# Antibody variants against an HTH gntR-type domain-containing protein

The target is an HTH gntR-type domain-containing protein from Actinomycetes.

Target sequence: MGRMRAVYVGHVSDTEEPEKPLDPMSARPLYVQLADIVERKIASGELAPDRPIPSENHLADEYGVARLTARRATQELRERGLVVTVRGKGSFVVERPPVQAATEGDEPTEE

Starting antibody Fv, numbered sequentially along each chain: VH: EVQLVESGGGLVQPGRSLRLSCTASGFDLRLYWMDWVRQAPGKGLEWVAEIEWNEGKLHTEYAESVKGRFTISRDDSKSIVYLQMNSLRTEDTALYYCTREDPYGDDGGLVTYMDVWGKGTTVTVSS VL: DIQMTQSPSSVSASVGDRVTITCRASQSIDTYLNWYQQKPGKAPKLLIYKASTLQSGVPSRFSGSGSGTDFTLTISSLQPEDFASYFCQQASTNTITFGGGTKVEME

Folding the sequences together gives this model.
């Protein structure tokens, strides 16, 4: 009871399995699940810092969700501090991830 | 029905303060950038201020003519946007519009635009 | 800030006329320009975004073109409801500027 299953599967293959599909049966909202998928791509480096993220239309098409769901996922990523949207340029992965629990708003931007 | 309703305008003396409110209905305020745009009598449109959730915090931006005097804020739980106007001047006399700015372009915000406007509330600053 | 210069400041026209309004930016703004219509006593209404894309519900007689610094709004055949003021707006930077406006009025 105390020890979780410690089954290790890494020897079979490099785990490049497809990202986990959206689950409409989950208690977690679809937009949260989609934001989590994009966040994992950011964490893995598939979506690199200071590079564009997919538009809401592309996310809706790719994941088969309503445009509003993709919009909410993108806004969730902005609220998480992972995405910045800049007029005339688009939406980007934040260049400088937080390195500590700092006071918000007083950290200078380096260029 | 998507709607923006401004209130709080009136006649005030120079140097006084006034607080405008914009009540949003029919959409989720969190998804959009919100602006104030003003129009002096017989004049064109002048952008005043903007507020949005971006990069993990509420960002604000102001026209140079109002920096240090005006403060934009919002309460997403009440769906209200505010404009606190301090140290008012006669040149602040205008019809003040609340606007919804769509940050979702065809490629994730390449261009933004003001797709919903309120009817405005009039501020007159006169001695 | 980016200065937006509209011309003409006004135009007198008749129903059925082709009307052309120009907007010039003080520096390149790529295609990041929007057009708004304002009828007397009413709030502005979005017509065109990203220089040439019509907003939903806008009649096809309206068209926009241009990139860089020079932009044009065209009404191919003026209708009675098109007598109004028109404003361009740059969307290229973190500060927003509008053109001075063009009043289209009945001749």
């Amino acid at each position: 009871m105390g020890r979780m299953r410690a089954v290790y599967v890494g020897h079979v293959s490099d785990t490049e399995e497809p990202e986990k599909p959206l689950d409409p049966m989950s208690a977690r909202p679809l937009y949260v699940q989609l934001a989590d998928i994009v966040e994992r791509k950011i964490a893995s480096g598939e979506l690199a810092p200071d590079r564009p993220i997919p538009s809401e239309n592309h996310l809706a098409d790719e994941y088969g969700v309503a445009r509003l769901t993709a919009r909410r996922a993108t806004q969730e990523l902005r609220e998480r501090g992972l995405v910045v949207t800049v007029r005339g340029k688009g939406s980007f992965v934040v260049e400088r991830p937080p390195v500590q629990a700092a006071t918000e708003g007083d950290e200078p931007t380096e260029e | 029905e998507v709607q923006l309703v401004e209130s709080g305008g009136g006649l005030v003396q120079p140097g006084r303060s006034l607080r405008l409110s914009c009540t949003a209905s029919g959409f989720d305020l969190r998804l959009y950038w919100m602006d104030w745009v003003r129009q002096a009598p017989g004049k064109g449109l002048e952008w005043v201020a903007e507020i949005e959730w971006n990069e993990g915090k509420l960002h604000t931006e102001y026209a140079e003519s109002v920096k240090g005097r005006f403060t934009i804020s919002r309460d997403d739980s009440k769906s209200i946007v505010y404009l606190q106007m301090n140290s008012l001047r006669t040149e602040d006399t205008a019809l003040y519009y609340c606007t919804r700015e769509d940050p979702y372009g065809d490629d994730g915000g390449l261009v933004t635009y003001m797709d919903v406007w309120g009817k405005g509330t009039t501020v007159t600053v006169s001695s | 800030d980016i200065q937006m210069t509209q011309s003409p400041s006004s135009v007198s026209a008749s129903v059925g006329d082709r009307v052309t309004i120009t907007c010039r930016a003080s520096q390149s703004i790529d295609t990041y320009l929007n057009w708004y219509q304002q009828k007397p006593g009413k709030a502005p209404k979005l017509l065109i975004y990203k220089a040439s894309t019509l907003q939903s519900g806008v009649p096809s007689r309206f068209s926009g073109s241009g990139s860089g610094t020079d932009f044009t709004l065209t009404i191919s055949s003026l209708q009675p409801e098109d007598f109004a003021s028109y404003f361009c707006q740059q969307a290229s930077t973190n500060t927003i500027t509008f053109g001075g406006g063009t009043k289209v009025e009945m001749e």

All structures and binding effects described here are computed rather than measured.

## Heavy W33P+G56A

Heavy W33P+G56A is a far poorer predicted binder than the starting design. Originally, Trp33 in CDR-H1 rests against target Thr85 and Arg87, while Gly56 in CDR-H2 shares a backbone hydrogen bond with target Arg78. The mutant cannot be placed reliably, perhaps because it loses an aromatic surface and backbone freedom.

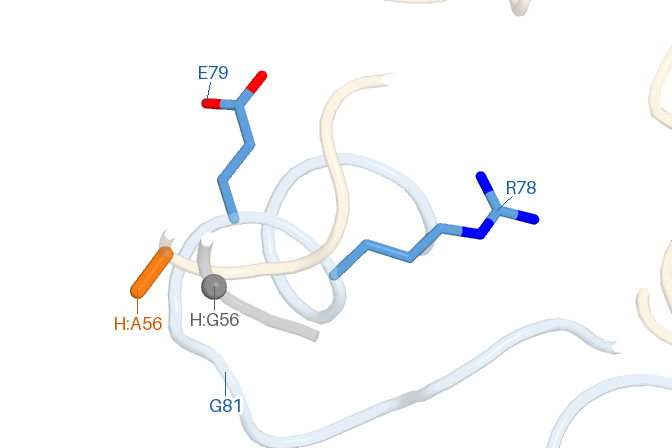
Heavy G56A, laid onto the earlier pose, with the old residue gray, the new orange, and target Arg78, Glu79 and Gly81 blue. The close-ups each come from a single predicted structure, whose polar contacts are dashed; the text follows the consensus of the predictions, so the two can differ.

## Heavy Y32R+E55I+L110V

Computed binding drops steeply with heavy Y32R+E55I+L110V. Beforehand, heavy Tyr32 hydrogen-bonds to target Arg71, heavy Glu55 to the target backbone at Arg78 and Val83, and heavy Leu110 to that at Gly88. The new arrangement is uncertain, though an added arginine could repel target Arg71.

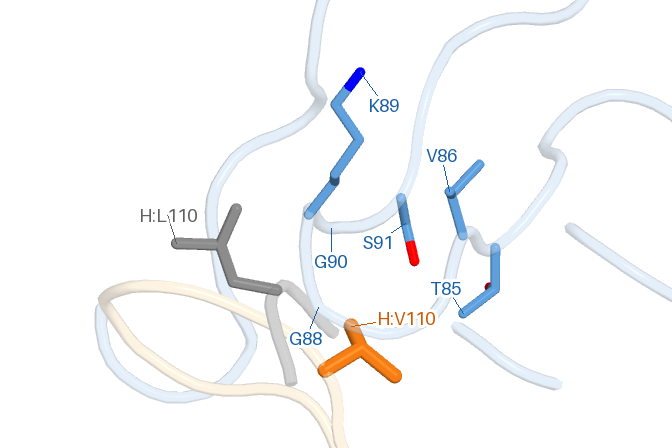
Heavy L110V beside target Thr85, Gly88, Lys89 and Gly90.

## Heavy N54V+D102Y + light S92L

Heavy N54V+D102Y + light S92L is predicted to diminish binding greatly. Heavy Asn54 normally touches target Val84 and hydrogen-bonds to the Thr85 backbone, whereas the other two positions only graze the target. Valine lacks asparagine's polar amide, a possible cause, but no dependable complex emerges.

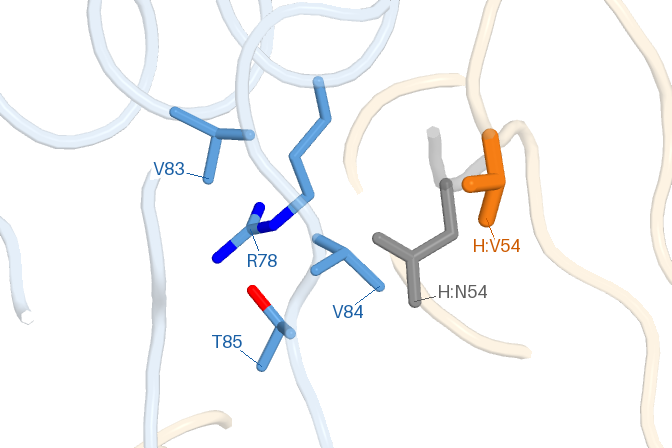
Heavy N54V, laid onto the earlier pose, near target Val84 and Thr85.

## Heavy L110F

Heavy L110F leaves computed binding about level and is not kept. This CDR-H3 residue retains its backbone bond to target Gly88 and trades contact with Lys89 for Thr85 and Gly90, suggesting room for a larger hydrophobic group but little reward.

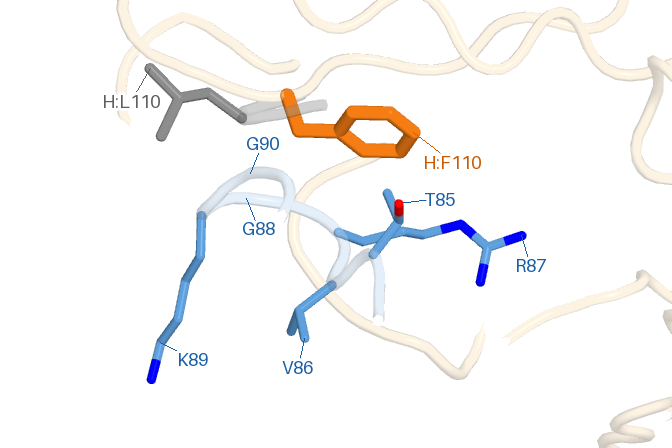
Heavy L110F alongside target Thr85 through Gly90.

## Heavy D35F + light N94L

Heavy D35F + light N94L makes a much poorer predicted binder. Both original residues lie near target Arg87: heavy Asp35 brushes it, and light Asn94 bonds to it through the backbone. Hydrophobic replacements may suit this charged neighbourhood badly, although the mutant's placement is unresolved.

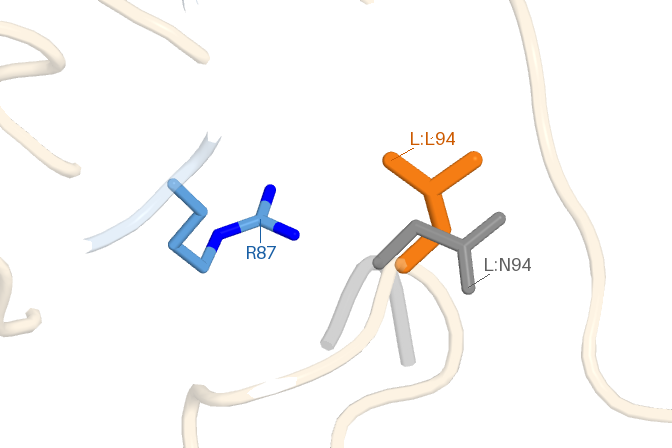
Light N94L near target Arg87.

## Heavy E55A+E101D+L110I

With heavy E55A+E101D+L110I, computed binding goes up, and this mutant becomes the best design so far. Heavy Ala55 keeps the backbone bond to target Val83 and contact with Val84, but leaves Arg78 and Val94. Heavy Asp101 preserves the salt bridge to target Arg87 with a shorter side chain. Heavy Ile110 still bonds to target Gly88 and lies against Thr85 and Gly90 instead of Lys89.

Target Arg87 also gains packing from heavy Thr112 and switches backbone partners from light Asn94 to Thr93. A snugger fit is plausible, but no single replacement can be credited.

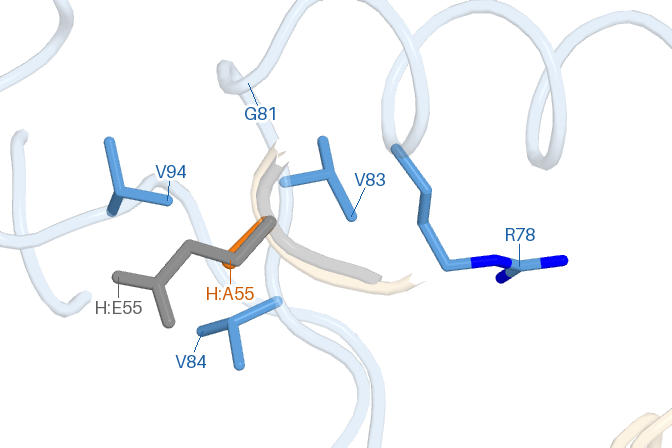
Heavy E55A with target Arg78, Val83, Val84 and Val94.

## Heavy D28S+A55N+I110Y

Heavy D28S+A55N+I110Y is a poorer predicted binder than the best design so far. Heavy Ser28 forfeits a salt bridge to target Arg72, and heavy Tyr110 loses contact with target Thr85. These losses may outweigh gains such as heavy Asn55's backbone bond to target Arg78.

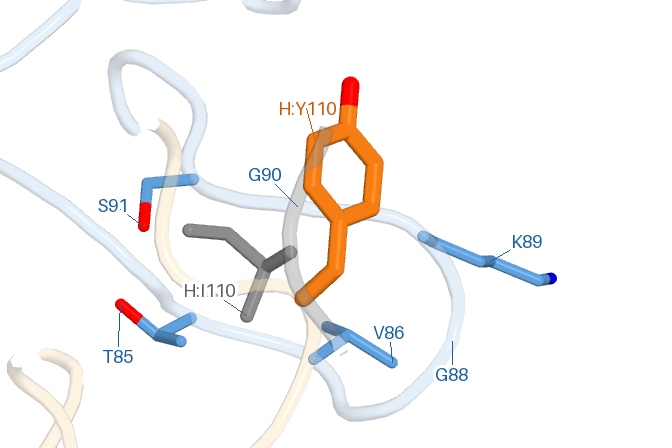
Heavy I110Y beside target Thr85, Gly88 and Gly90.

## Heavy L31Y+D102Y + light I96Y

Computed binding falls sharply for heavy L31Y+D102Y + light I96Y. All three tyrosines find partners: heavy Tyr31 hydrogen-bonds to target Tyr31 and Glu76, heavy Tyr102 leans on target Arg71 and Gln75, and light Tyr96 bonds to target Arg87. However, the salt bridges from heavy Asp102 to target Arg71 and heavy Asp101 to target Arg87 disappear. A new one between heavy Glu52 and target Arg87 apparently does not compensate.

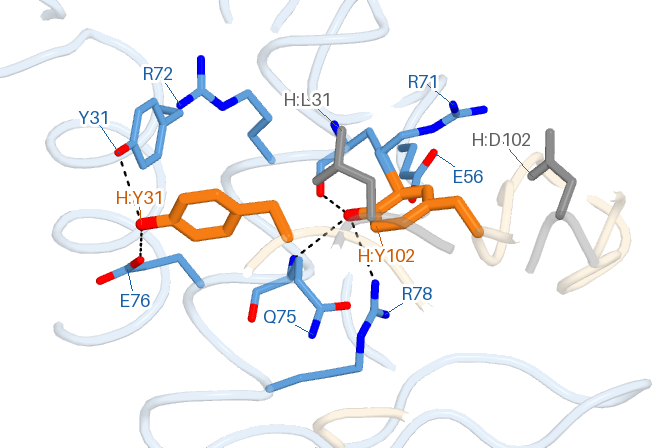
Heavy L31Y+D102Y with target Tyr31, Arg71, Gln75 and Glu76.

## Heavy D28W+Y104R

Heavy D28W+Y104R is predicted to diminish binding severely. Tryptophan cannot maintain heavy Asp28's salt bridge to target Arg72. Heavy Tyr104, which touches target Glu56 and Arg71 and hydrogen-bonds to Arg78, gives way to a positive charge near Arg71. Both replacements probably worsen the match to this arginine-rich helix.

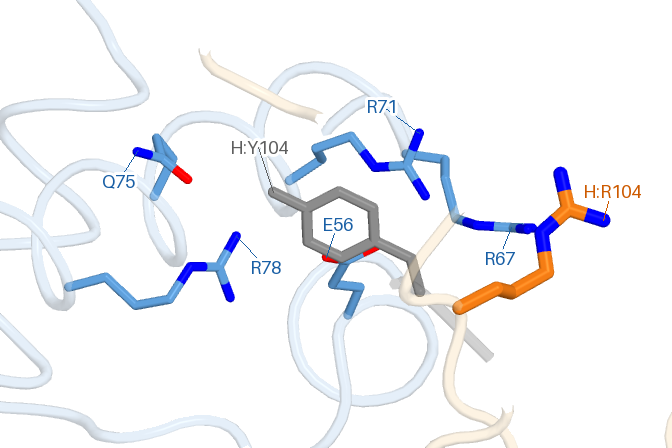
Heavy Y104R among target Glu56, Arg67, Arg71 and Arg78.

## Heavy N54L+D106S

A far poorer predicted binder results from heavy N54L+D106S. Heavy Asn54 ordinarily hydrogen-bonds to the target Thr85 backbone, and heavy Asp106 to target Asn57. Either bond could be lost, but the mutant's structure is too uncertain to tell.

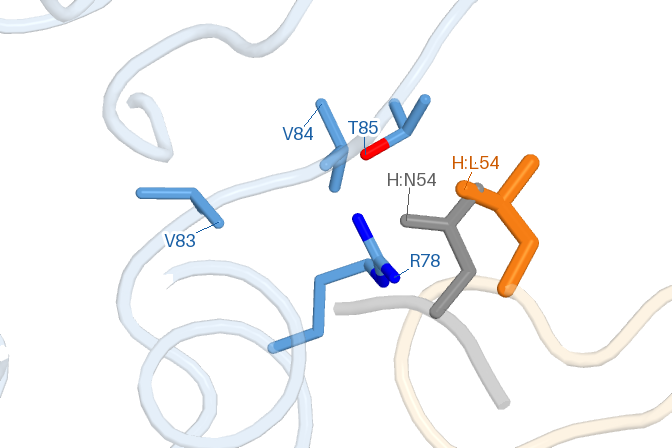
Heavy N54L near target Val83, Val84 and Thr85.

## Heavy G109S + light T93Y

Heavy G109S + light T93Y is predicted to boost binding, and both replacements are carried forward. Heavy Ser109 only skims the target, as glycine did. Light Tyr93, in CDR-L3, keeps its backbone bond to target Arg87, and light Asn94 regains its own. That bond may help, but the new side chains' contacts do not explain the gain.

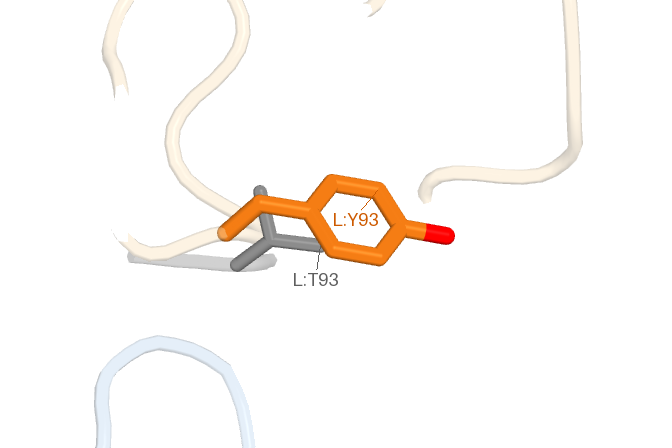
Light T93Y, with no target residue near enough to draw.

## Heavy G105Y

Computed binding goes down with heavy G105Y. Where glycine in CDR-H3 scarcely reaches target Ser55, tyrosine spreads over Pro54, Ser55, Glu56 and Gly90. The added contact does not explain the decline; the ring may be awkward for the loop to accommodate.

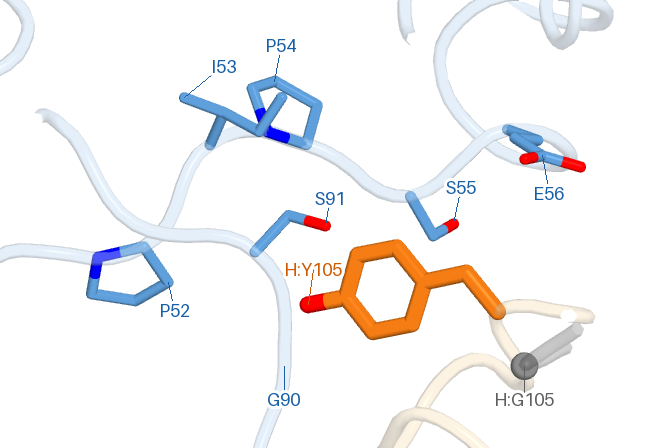
Heavy G105Y with target Pro54, Ser55, Glu56 and Gly90.

## Heavy G105D

Heavy G105D is a better predicted binder and becomes the best design so far. Unlike glycine, aspartate settles against target Ser55 and Glu56 and hydrogen-bonds to the Glu56 backbone, while its own backbone bonds to target Arg67. These polar contacts seem to outweigh the nearby negative charge of Glu56, offering something tyrosine's bulk does not.

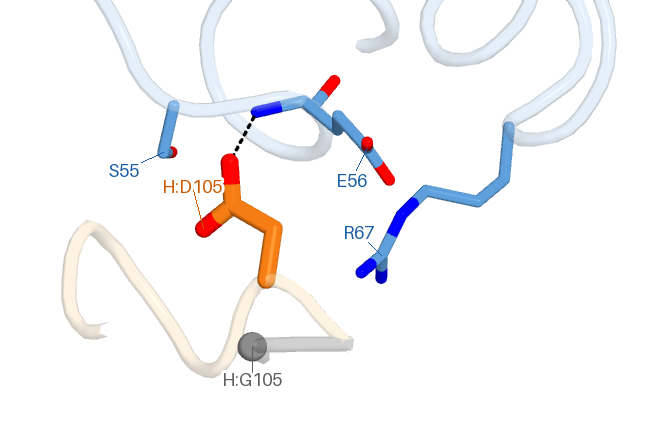
Heavy G105D near target Ser55, Glu56 and Arg67, with the old binder laid onto the new pose.

## Heavy Y104G+I110L+T112S

Heavy Y104G+I110L+T112S sends computed binding far down. Heavy Leu110 lacks isoleucine's backbone bond to target Lys89. Target Arg87 keeps a hydrogen bond to heavy Ser112 but loses threonine's packing and the bond from light Asn94. Heavy Tyr104 has little target contact by this stage, so any harm from glycine may come from loosening CDR-H3.

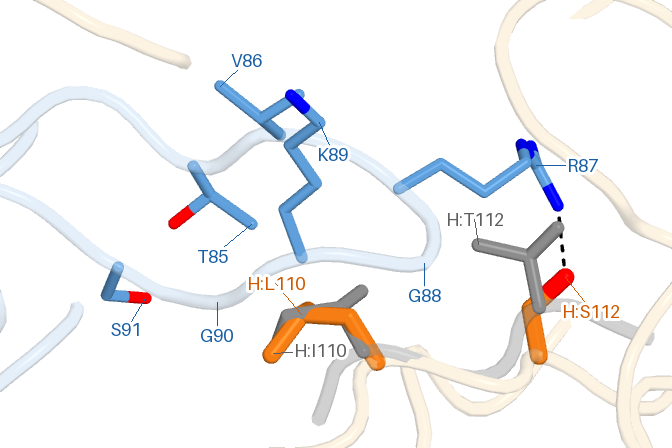
Heavy I110L+T112S alongside target Thr85 through Ser91.

## Heavy W33Y+D105E+G108L

Heavy W33Y+D105E+G108L is a much poorer predicted binder. It shrinks the ring facing target Thr85 and Arg87, lengthens the acid beside Glu56, and adds bulk near Lys89 and Gly90. Any of these could hurt, and no trustworthy pose distinguishes them.

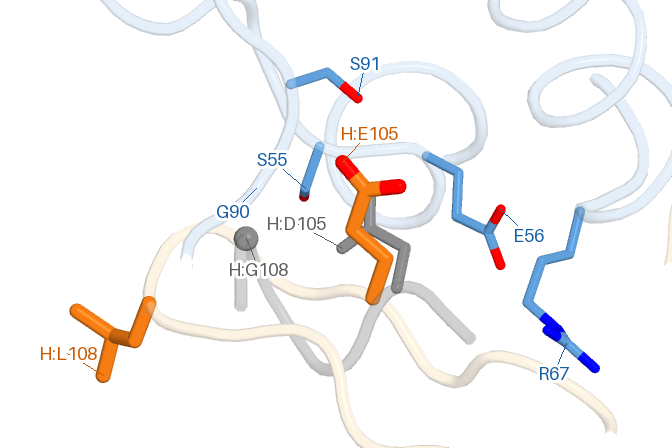
Heavy D105E+G108L with target Ser55, Glu56, Arg67 and Gly90.

## Heavy N54V

On its own, heavy N54V is predicted to diminish binding drastically. Asparagine fits against target Val84 and Thr85 and bonds to the Thr85 backbone; with valine, the antibody has no well-defined position. Both earlier mutants with a hydrophobic residue here fare similarly, supporting the inference that the amide anchors CDR-H2.

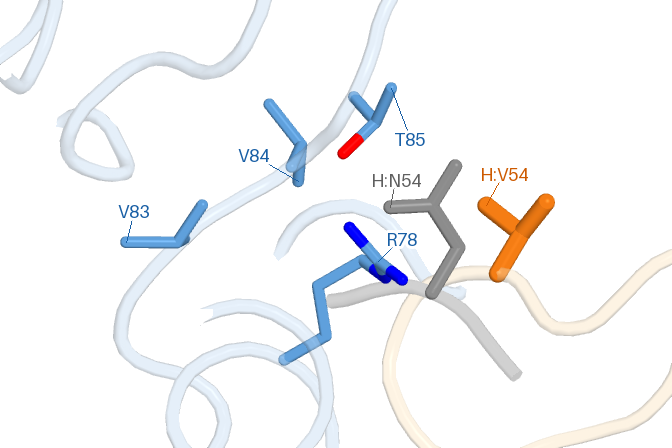
Heavy N54V beside target Arg78, Val83, Val84 and Thr85.

## Heavy D101E+G108S+S109G

With heavy D101E+G108S+S109G, computed binding goes down. Heavy Glu101 still pairs with target Arg87, and the other two positions remain peripheral. Light Tyr32 loses its bond to the target Gly88 backbone, but other contacts form, leaving the cause unclear.

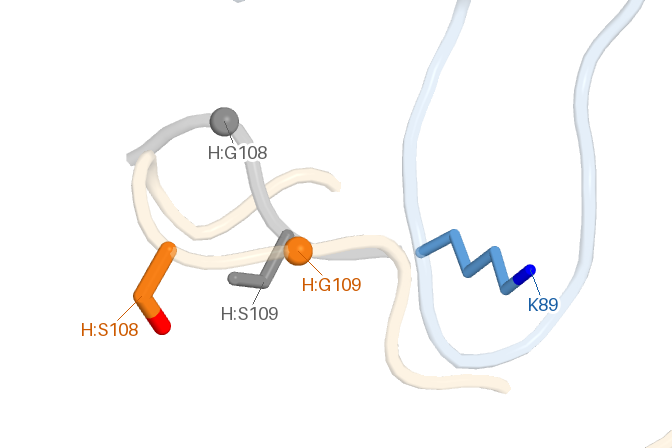
Heavy G108S+S109G near target Lys89, with the old binder laid onto the new pose.

## What the target wants from a binder

The overall best design carries heavy E55A+E101D+G105D+G109S+L110I + light T93Y and is a far better predicted binder than the start.

Final sequence: VH: EVQLVESGGGLVQPGRSLRLSCTASGFDLRLYWMDWVRQAPGKGLEWVAEIEWNAGKLHTEYAESVKGRFTISRDDSKSIVYLQMNSLRTEDTALYYCTRDDPYDDDGSIVTYMDVWGKGTTVTVSS VL: DIQMTQSPSSVSASVGDRVTITCRASQSIDTYLNWYQQKPGKAPKLLIYKASTLQSGVPSRFSGSGSGTDFTLTISSLQPEDFASYFCQQASYNTITFGGGTKVEME

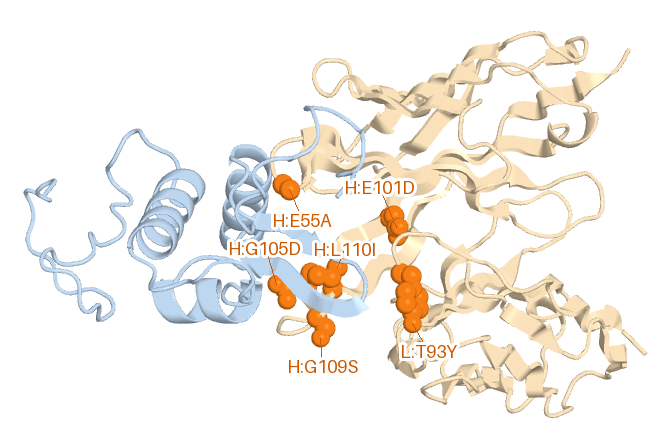
The final complex, with the target pale blue, the binder pale orange, and side chains differing from the start as orange spheres.

The predictions favor enclosing target Arg87 with acids at heavy 50 and 101, packing from heavy Trp33, Ile110 and Thr112 and light Ile96, and backbone bonds from light 93 and 94. Along target Val83 to Thr85, they favor asparagine at heavy 54, with small residues at 55 and 56 bonding through their backbones. The basic target helix is met by heavy Leu31, Tyr32 and the acidic Asp102, while the target Glu56 backbone suits aspartate at heavy 105.

The clearest things to avoid are a hydrophobic replacement at heavy 54 and tyrosine at heavy 105. Combined mutants also caution, less directly, against replacing heavy Trp33, placing positive charge near target Arg71, or trading salt bridges for aromatic bulk.